The starting design is a nanobody of 113 residues, modelled with all three of its binding loops (CDRs) resting against a YCII-related domain-containing protein.

Target sequence: MTKFIVIYYMPAAVVAQMQSMTPEQMQAGMEPWMKWAEECGDGLVDMGTPLSNGQNVSASGSTPSKREVTGFSILQAEDMAAAQAMLTGHPHFGYGEGCEIEVHESMPMSM

Starting nanobody: QVQLQESGGGLVQPGGSLRLSCAASGTTISTYGLGWYRQAPGKERELVASITIVDFTKYAESVEGRFTISRDNVKNTLYLQMNSLKPEDTAMYYCRDYTGNSWGQGTQVTVSS

Predicted structure:
Amino acid sequence: MTKFIVIYYMPAAVVAQMQSMTPEQMQAGMEPWMKWAEECGDGLVDMGTPLSNGQNVSASGSTPSKREVTGFSILQAEDMAAAQAMLTGHPHFGYGEGCEIEVHESMPMSM
Amino acid sequence: QVQLQESGGGLVQPGGSLRLSCAASGTTISTYGLGWYRQAPGKERELVASITIVDFTKYAESVEGRFTISRDNVKNTLYLQMNSLKPEDTAMYYCRDYTGNSWGQGTQVTVSS
């Protein structure tokens, strides 16, 4: 089993729309994520959290990130193809046009 | 595979109303964003209305104020209420899973003048 870092992207226009969610809409949006987590089972290492206030940090200082990163999760699976299959039909795609997922394989360090 | 089945189309006079339904099997509609599209003869398929998994809606300019998209998670069904129908609304209407590549077979709406 290999770990995979899942990064969620959401266009600024979609993020702005989400600012007007009612508590009822926020609760309704959690249900598809809980269903996804159940389907992943032990393959879901960390469901993650929403992310905000991204910063680009360099040797010369920090600026607000222009990357549209809005969340993360951590999966474990046999290989990349299996990890991608776990992301098919993911609830993140349902928030609006341009919502995307990027997944990276974690490289083993001890051996 | 996700299966989508549209119904509720028919022949109606201008100014009339219809309610379209899209039943889903193999998934639940609460998990995904959904939309209604239409295609008139000789034209490209166009978005009519969409609803996100958190119930934000979007409408084509030509139907705004006349059409209403909704879903019933208990019945696992997407709806399109169409009021004040015009001859320009004549088309084959399709539902689509916004997050996937699934389309229904379509239901014909004909507004006779």
């Amino acid at each position: 089993m290999t770990k995979f870092i899942v990064i969620y992207y959401m266009p600024a226009a979609v993020v702005a729309q989400m600012q007007s969610m009612t508590p009822e809409q926020m609760q309704a949006g959690m249900e598809p994520w809980m269903k996804w987590a159940e389907e992943c089972g032990d393959g879901l290492v960390d469901m993650g959290t929403p992310l905000s206030n991204g910063q680009n940090v360099s040797a010369s200082g920090s600026t607000p990130s222009k990357r549209e990163v809005t969340g993360f999760s951590i999966l474990q699976a046999e290989d990349m193809a299996a990890a991608q299959a776990m992301l098919t039909g993911h609830p993140h795609f349902g928030y609006g046009e341009g919502c995307e997922i990027e997944v990276h394989e974690s490289m083993p360090m001890s051996m | 595979q996700v299966q989508l089945q549209e119904s509720g189309g028919g022949l109606v006079q201008p100014g009339g109303s219809l309610r379209l339904s899209c039943a889903a099997s193999g998934t639940t509609i609460s998990t995904y964003g959904l939309g209604w599209y239409r295609q008139a003869p000789g034209k490209e398929r166009e978005l009519v209305a969409s609803i996100t998994i958190v119930d934000f809606t979007k409408y084509a300019e030509s139907v705004e104020g006349r059409f209403t998209i909704s879903r019933d998670n208990v019945k696992n069904t997407l709806y399109l209420q169409m009021n004040s129908l015009k001859p320009e609304d004549t088309a084959m209407y399709y539902c689509r899973d916004y997050t996937g590549n699934s389309w229904g077979q379509g239901t014909q709406v004909t507004v006779s003048s």

Residues are numbered sequentially along each chain, without an antibody numbering scheme. In CDR1, binder T31 and Y32 lie against target P32 and G89, respectively. In CDR2, binder T52 and I53 gather around target Y95, with I53 also touching P91 and making a backbone hydrogen bond to G94. Binder V54 and F56 cover target M21 and Q25, and F56 reaches Q17. In CDR3, binder Y98 meets target G96 and binder T99 meets target F93.

Every structure and outcome here is computed rather than measured, with each effect judged by comparing predicted interfaces. Each variant is built on the current lead, the best design so far, and compared with it.

What happens on changing G to Y at position 100, in CDR3? The variant ranks higher and becomes the current lead. The glycine had no stable contact, whereas the tyrosine lies against target T88 and G89. A target glycine leaves its backbone exposed, which plausibly suits a flat ring. Elsewhere, binder R96 gains a salt bridge to target E97, and binder T99 leaves target F93.

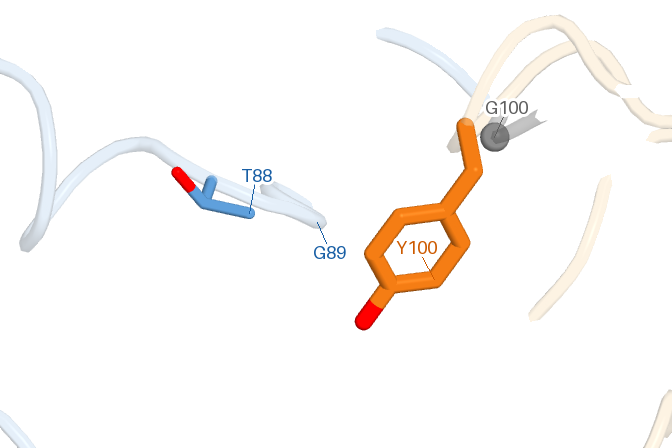
G to Y at position 100 beside target T88 and G89, with the old side chain gray, the new one orange and target residues blue. Only one of the repeated predictions is pictured each time, with dashes for its possible hydrogen bonds; the discussion ignores those that don't recur across predictions.

How does T to F at neighboring position 99 fare? Predicted affinity falls sharply, so the threonine stays. It sits against target G89, but with phenylalanine the model cannot place the binder reliably. The ring may be too large for this spot.

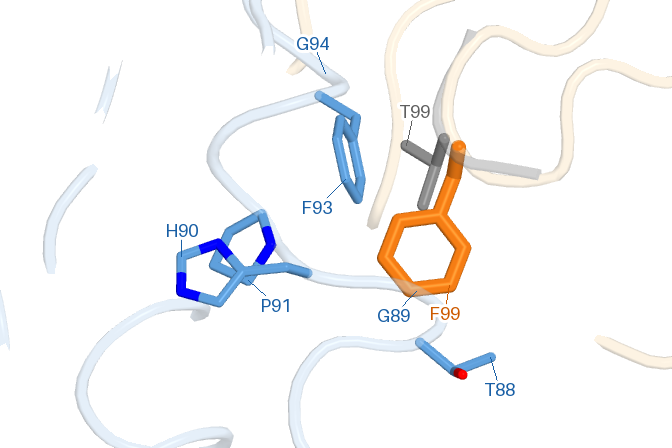
T to F at position 99, laid onto the earlier design's pose, with target T88 to P91, F93 and G94.

What about G to P at position 33 in CDR1, together with R to T at position 96 in CDR3? This variant ranks far lower and is dropped. In the lead, binder G33 grazes target G94 and binder R96 pairs with target E97; the variant has no dependable binding mode. Proline restricts the backbone and threonine removes a positive charge, so either could be responsible.

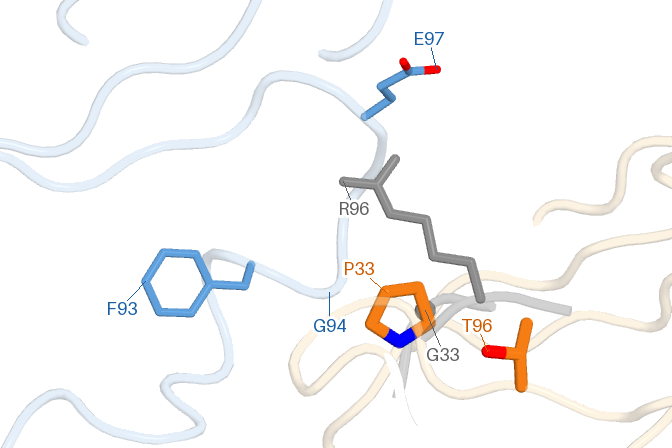
G to P at position 33 and R to T at position 96, with target F93, G94 and E97.

Where does T to N at position 99 lead? It is expected to enhance affinity and is carried forward. Asparagine keeps threonine's contact with target G89 and adds a hydrogen bond to the backbone of target G94. A compact polar side chain seems to suit this stretch of backbone better than the phenyl ring does.

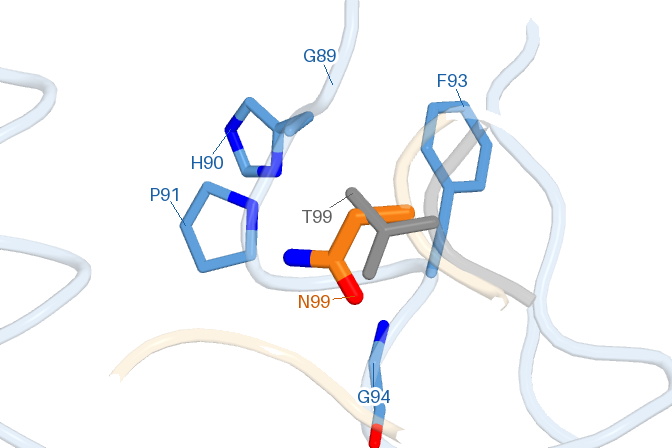
T to N at position 99, with target G89, H90, P91, F93 and G94.

What follows from R to Q at position 96 with N to D at position 99? Predicted affinity drops steeply, and the lead stands. The binder's position becomes uncertain. Glutamine cannot form arginine's salt bridge with target E97, and aspartate lacks the amide donor asparagine may use at target G94. Both also make the binder more negative near an acidic residue, but their effects cannot be separated.

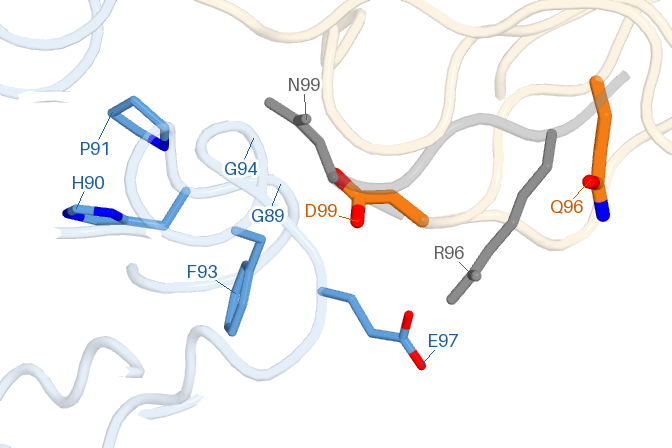
R to Q at position 96 and N to D at position 99, with target G89, G94 and E97.

In CDR2, what does I to F at position 53 do? The ranking hardly moves, so isoleucine remains. Phenylalanine still touches target P32, G94 and Y95 and reaches G29, but gives up P91 and the backbone hydrogen bond to G94. Binder Y98 gains target G96, while binder V54 loses target Y95. The gains and losses appear to cancel.

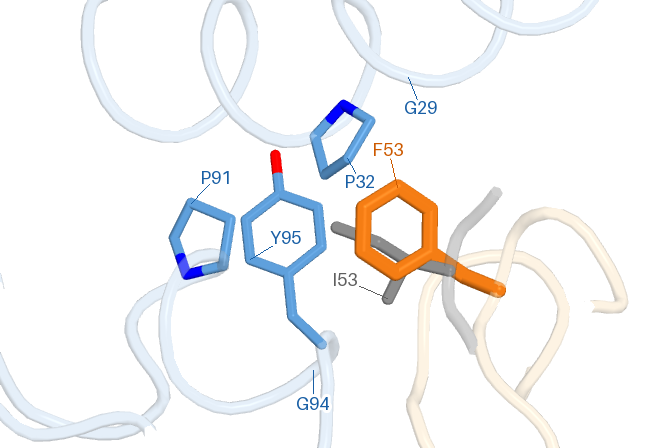
I to F at position 53, with target G29, P32, P91, G94 and Y95.

How does the design respond to F to G at position 56 in CDR2, plus R to K at position 96? It ranks much lower, and neither mutation is kept. The phenylalanine covered target Q17, M21 and Q25, whereas glycine only brushes Q17. Lysine, although positive, does not keep the salt bridge to target E97. The binder shifts, picking up contacts at target G94 and E97 but losing others at P32, P91 and Y95. Either mutation could drive the decline.

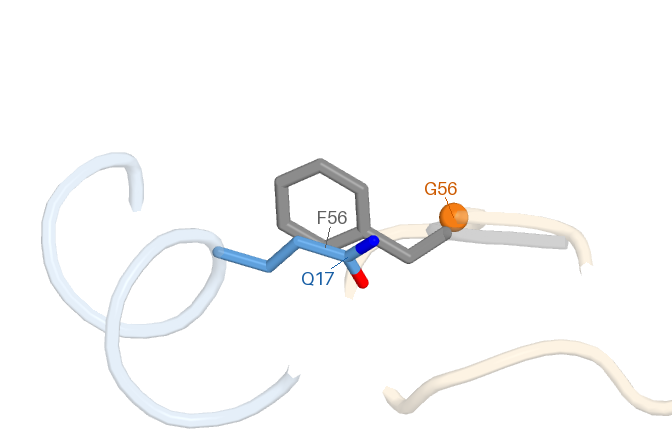
F to G at position 56 near target Q17, with the old binder laid onto the new pose.

What comes of T to S at position 52 and I to M at position 53, both in CDR2? Predicted affinity rises, and the pair joins the current lead. Serine keeps the contact with target Y95. Methionine retains all of isoleucine's contacts, including the backbone hydrogen bond, and adds target G29, although binder V54 loses target Y95. A flexible hydrophobic chain may follow this surface well, but the credit belongs to the pair.

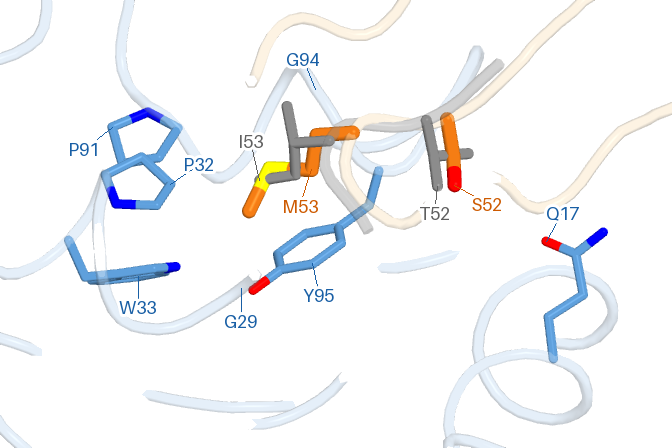
T to S at position 52 and I to M at position 53, with target G29, P32, P91, G94 and Y95.

And S to Y at position 52? This is expected to reduce affinity greatly, so serine stays. Where serine touched only target Y95, tyrosine spans G94 through E97. However, the binder moves: its M53 loses target P32 and P91, and its framework residue Y37 loses a hydrogen bond to target E97. The large ring probably makes its own contacts by displacing its neighbors.

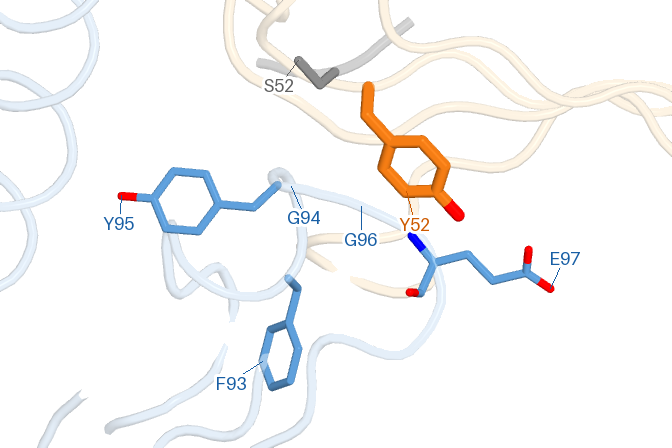
S to Y at position 52, with target F93 through E97.

What is the effect of V to A at position 54 in CDR2, combined with Y to G at position 100? The variant ranks far below the lead and is set aside. No reliable complex emerges. The valine touched target M21 and hydrogen-bonded to Q25 through its backbone, while the tyrosine covered target T88 and G89. Undoing the earlier gain at position 100 likely contributes, though alanine's share is unknown.

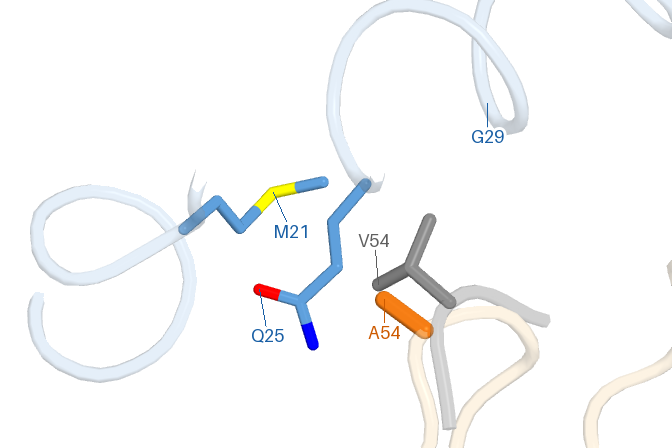
V to A at position 54, with target M21, Q25 and G29.

How about Y to S at position 100 alone? Predicted affinity falls a long way, and tyrosine is retained. Serine loses target T88 and only skims G89. Binder N99 also loses target G89, although binder V54 regains target Y95. Since serine has a hydroxyl too, the ring is probably what matters.

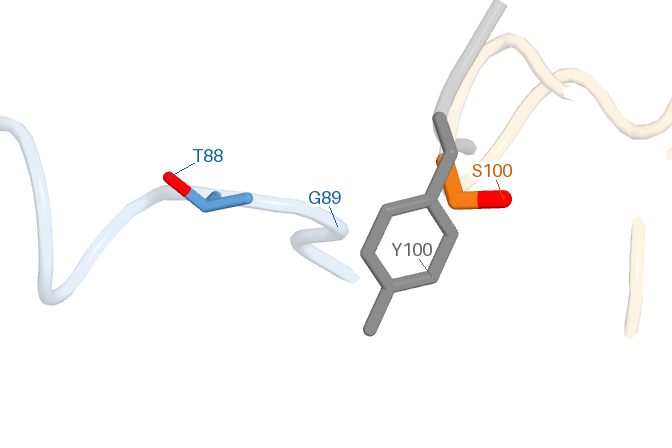
Y to S at position 100, with target T88 and G89.

What do K to R at position 58 in CDR2 and Y to F at position 98 in CDR3 bring? Together they rank higher, giving a new current lead. Arginine reaches target Q17, where lysine had no lasting contact, and phenylalanine touches target G96 as well as the E97 that tyrosine met. Binder T57 gains a backbone hydrogen bond to target Q17, and framework residues Y37 and L47 close against target E97, while binder V54 loses target M21. Both patches seem to fit more closely, but neither mutation is tested alone.

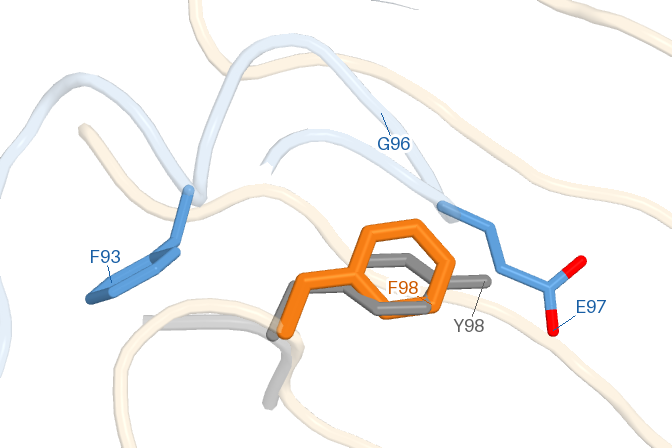
Y to F at position 98, with target F93, G96 and E97.

In CDR1, what does T to E at position 31 change? Predicted affinity is about the same, and the lead is unchanged. Glutamate keeps the contact with target P32 and adds a salt bridge to target K35, but binder M53 loses target G29 and P32. That loss may offset the new charge pair.

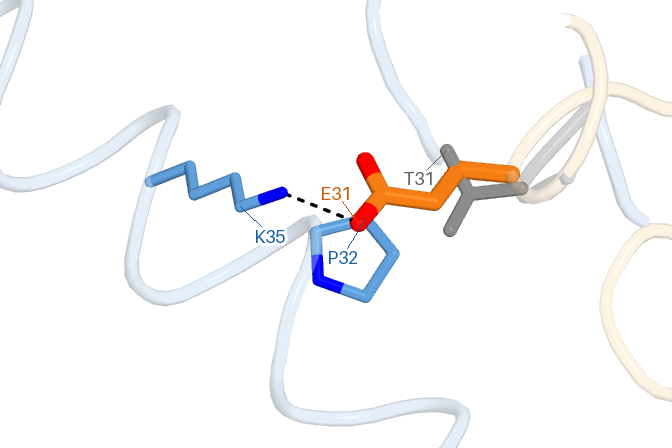
T to E at position 31, with target P32 and K35.

And T to S at the same position? It ranks about level and is not adopted. Serine touches target P32 just as threonine does, which suggests the extra methyl group adds little.

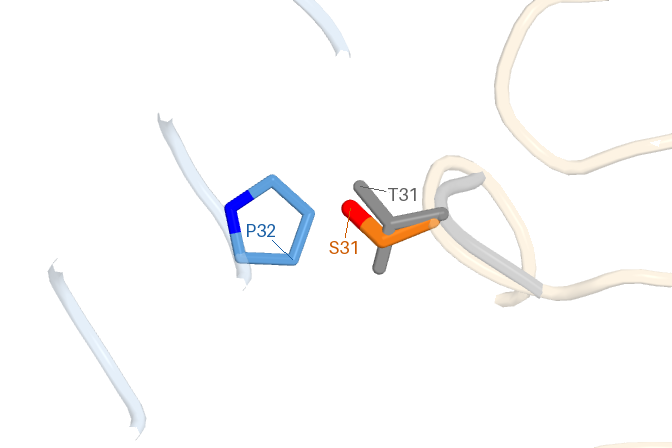
T to S at position 31, with target P32.

What results from G to D at position 33? A large fall in predicted affinity keeps it out of the lead. Glycine only grazes target G94, yet with aspartate the model finds no convincing placement. There may be no room for a side chain here, and a negative charge could add to the cost.

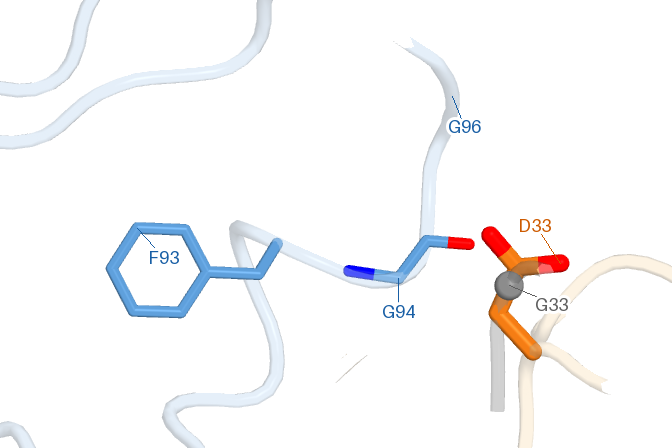
G to D at position 33, with target F93, G94 and G96.

How does Y to R at position 32 in CDR1 compare? Its rank is essentially unchanged, so tyrosine stays. Both residues make only a glancing contact with target G94, which may explain the tolerance. Binder N99 gains a hydrogen bond to the backbone of target H90, without a clear benefit.

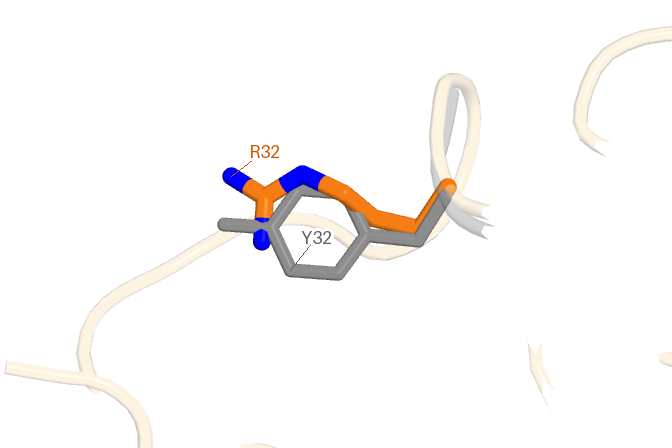
Y to R at position 32, with no target residue close enough to be drawn.

What happens with G to T at position 33 and R to Q at position 96? The pair is expected to reduce affinity severely and is discarded. The binding mode is again uncertain. Threonine adds bulk where glycine lay close to target G94, and glutamine removes the charge that paired with target E97. Either could account for the result.

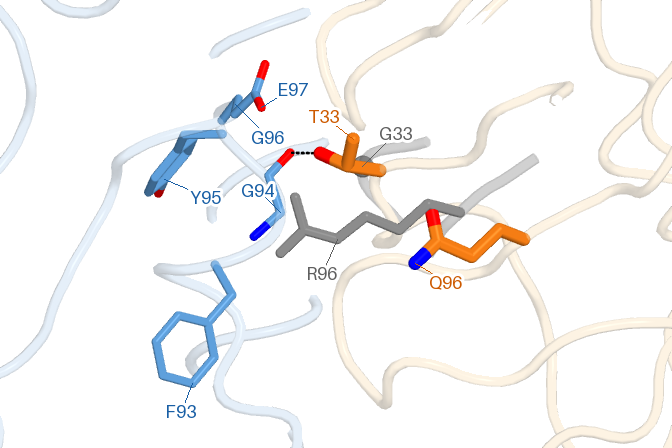
G to T at position 33 and R to Q at position 96, with target F93 through E97.

What about Y to T at position 32 with F to K at position 98? This variant ranks much lower, leaving the lead in place. Threonine loses the faint contact with target G94. Lysine forms a salt bridge to target E97, but the ring's packing on G96 and E97 disappears, binder Y37 and L47 no longer pack against E97, and binder M53 loses target G29. New contacts from binder V54 to target M21 and binder N99 to target G94 do not compensate. The missing ring at 98 is a plausible cause, though it is not isolated.

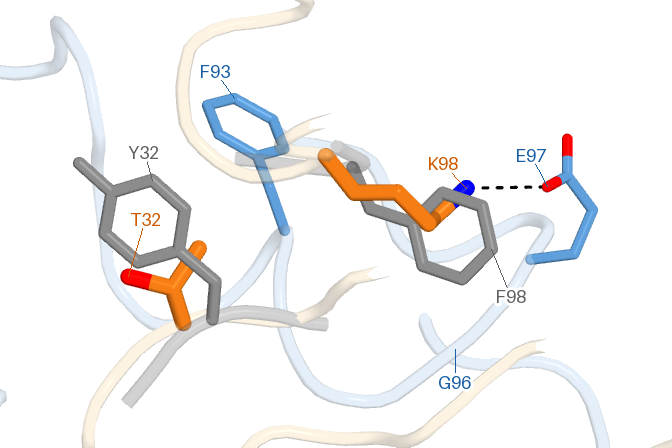
Y to T at position 32 and F to K at position 98, with target F93, G96 and E97.

The best design overall carries S52, M53, R58, F98, N99 and Y100. It ranks far higher than the start, and its interface is predicted with confidence.

Final nanobody: QVQLQESGGGLVQPGGSLRLSCAASGTTISTYGLGWYRQAPGKERELVASISMVDFTRYAESVEGRFTISRDNVKNTLYLQMNSLKPEDTAMYYCRDFNYNSWGQGTQVTVSS

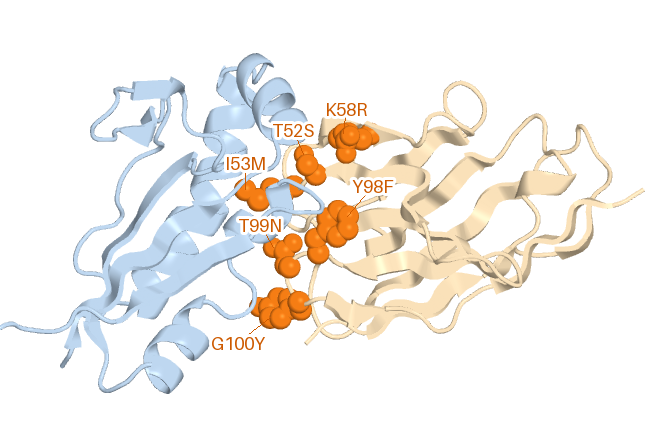
The whole final complex, with the target pale blue, the binder pale orange and the side chains that differ from the start as orange spheres.

For this target, the predictions favor an aromatic ring at binder position 100 over target T88 and G89, with a compact, neutral polar residue at 99. Asparagine does best there, although its hydrogen bond to target G94 does not persist in the final model. Around target E97, they favor binder R96 for the salt bridge, enclosed by binder F98, Y37 and L47. Every variant replacing R96 ranks far lower, though each also carries a second mutation.

In CDR2, the favored arrangement is a small residue at 52 against target Y95 and a hydrophobic one at 53 reaching from target G29 and P32 to P91, G94 and Y95. Binder V54, F56, T57 and R58 then cover target Q17, M21 and Q25 with packing and backbone hydrogen bonds. Binder position 31 tolerates the polar replacements tried, and position 32 accepts arginine.

The predictions argue against replacing the binder's glycine at 33, putting large rings at 52 or 99, shrinking the side chain at 100, or trading close packing for an extra salt bridge.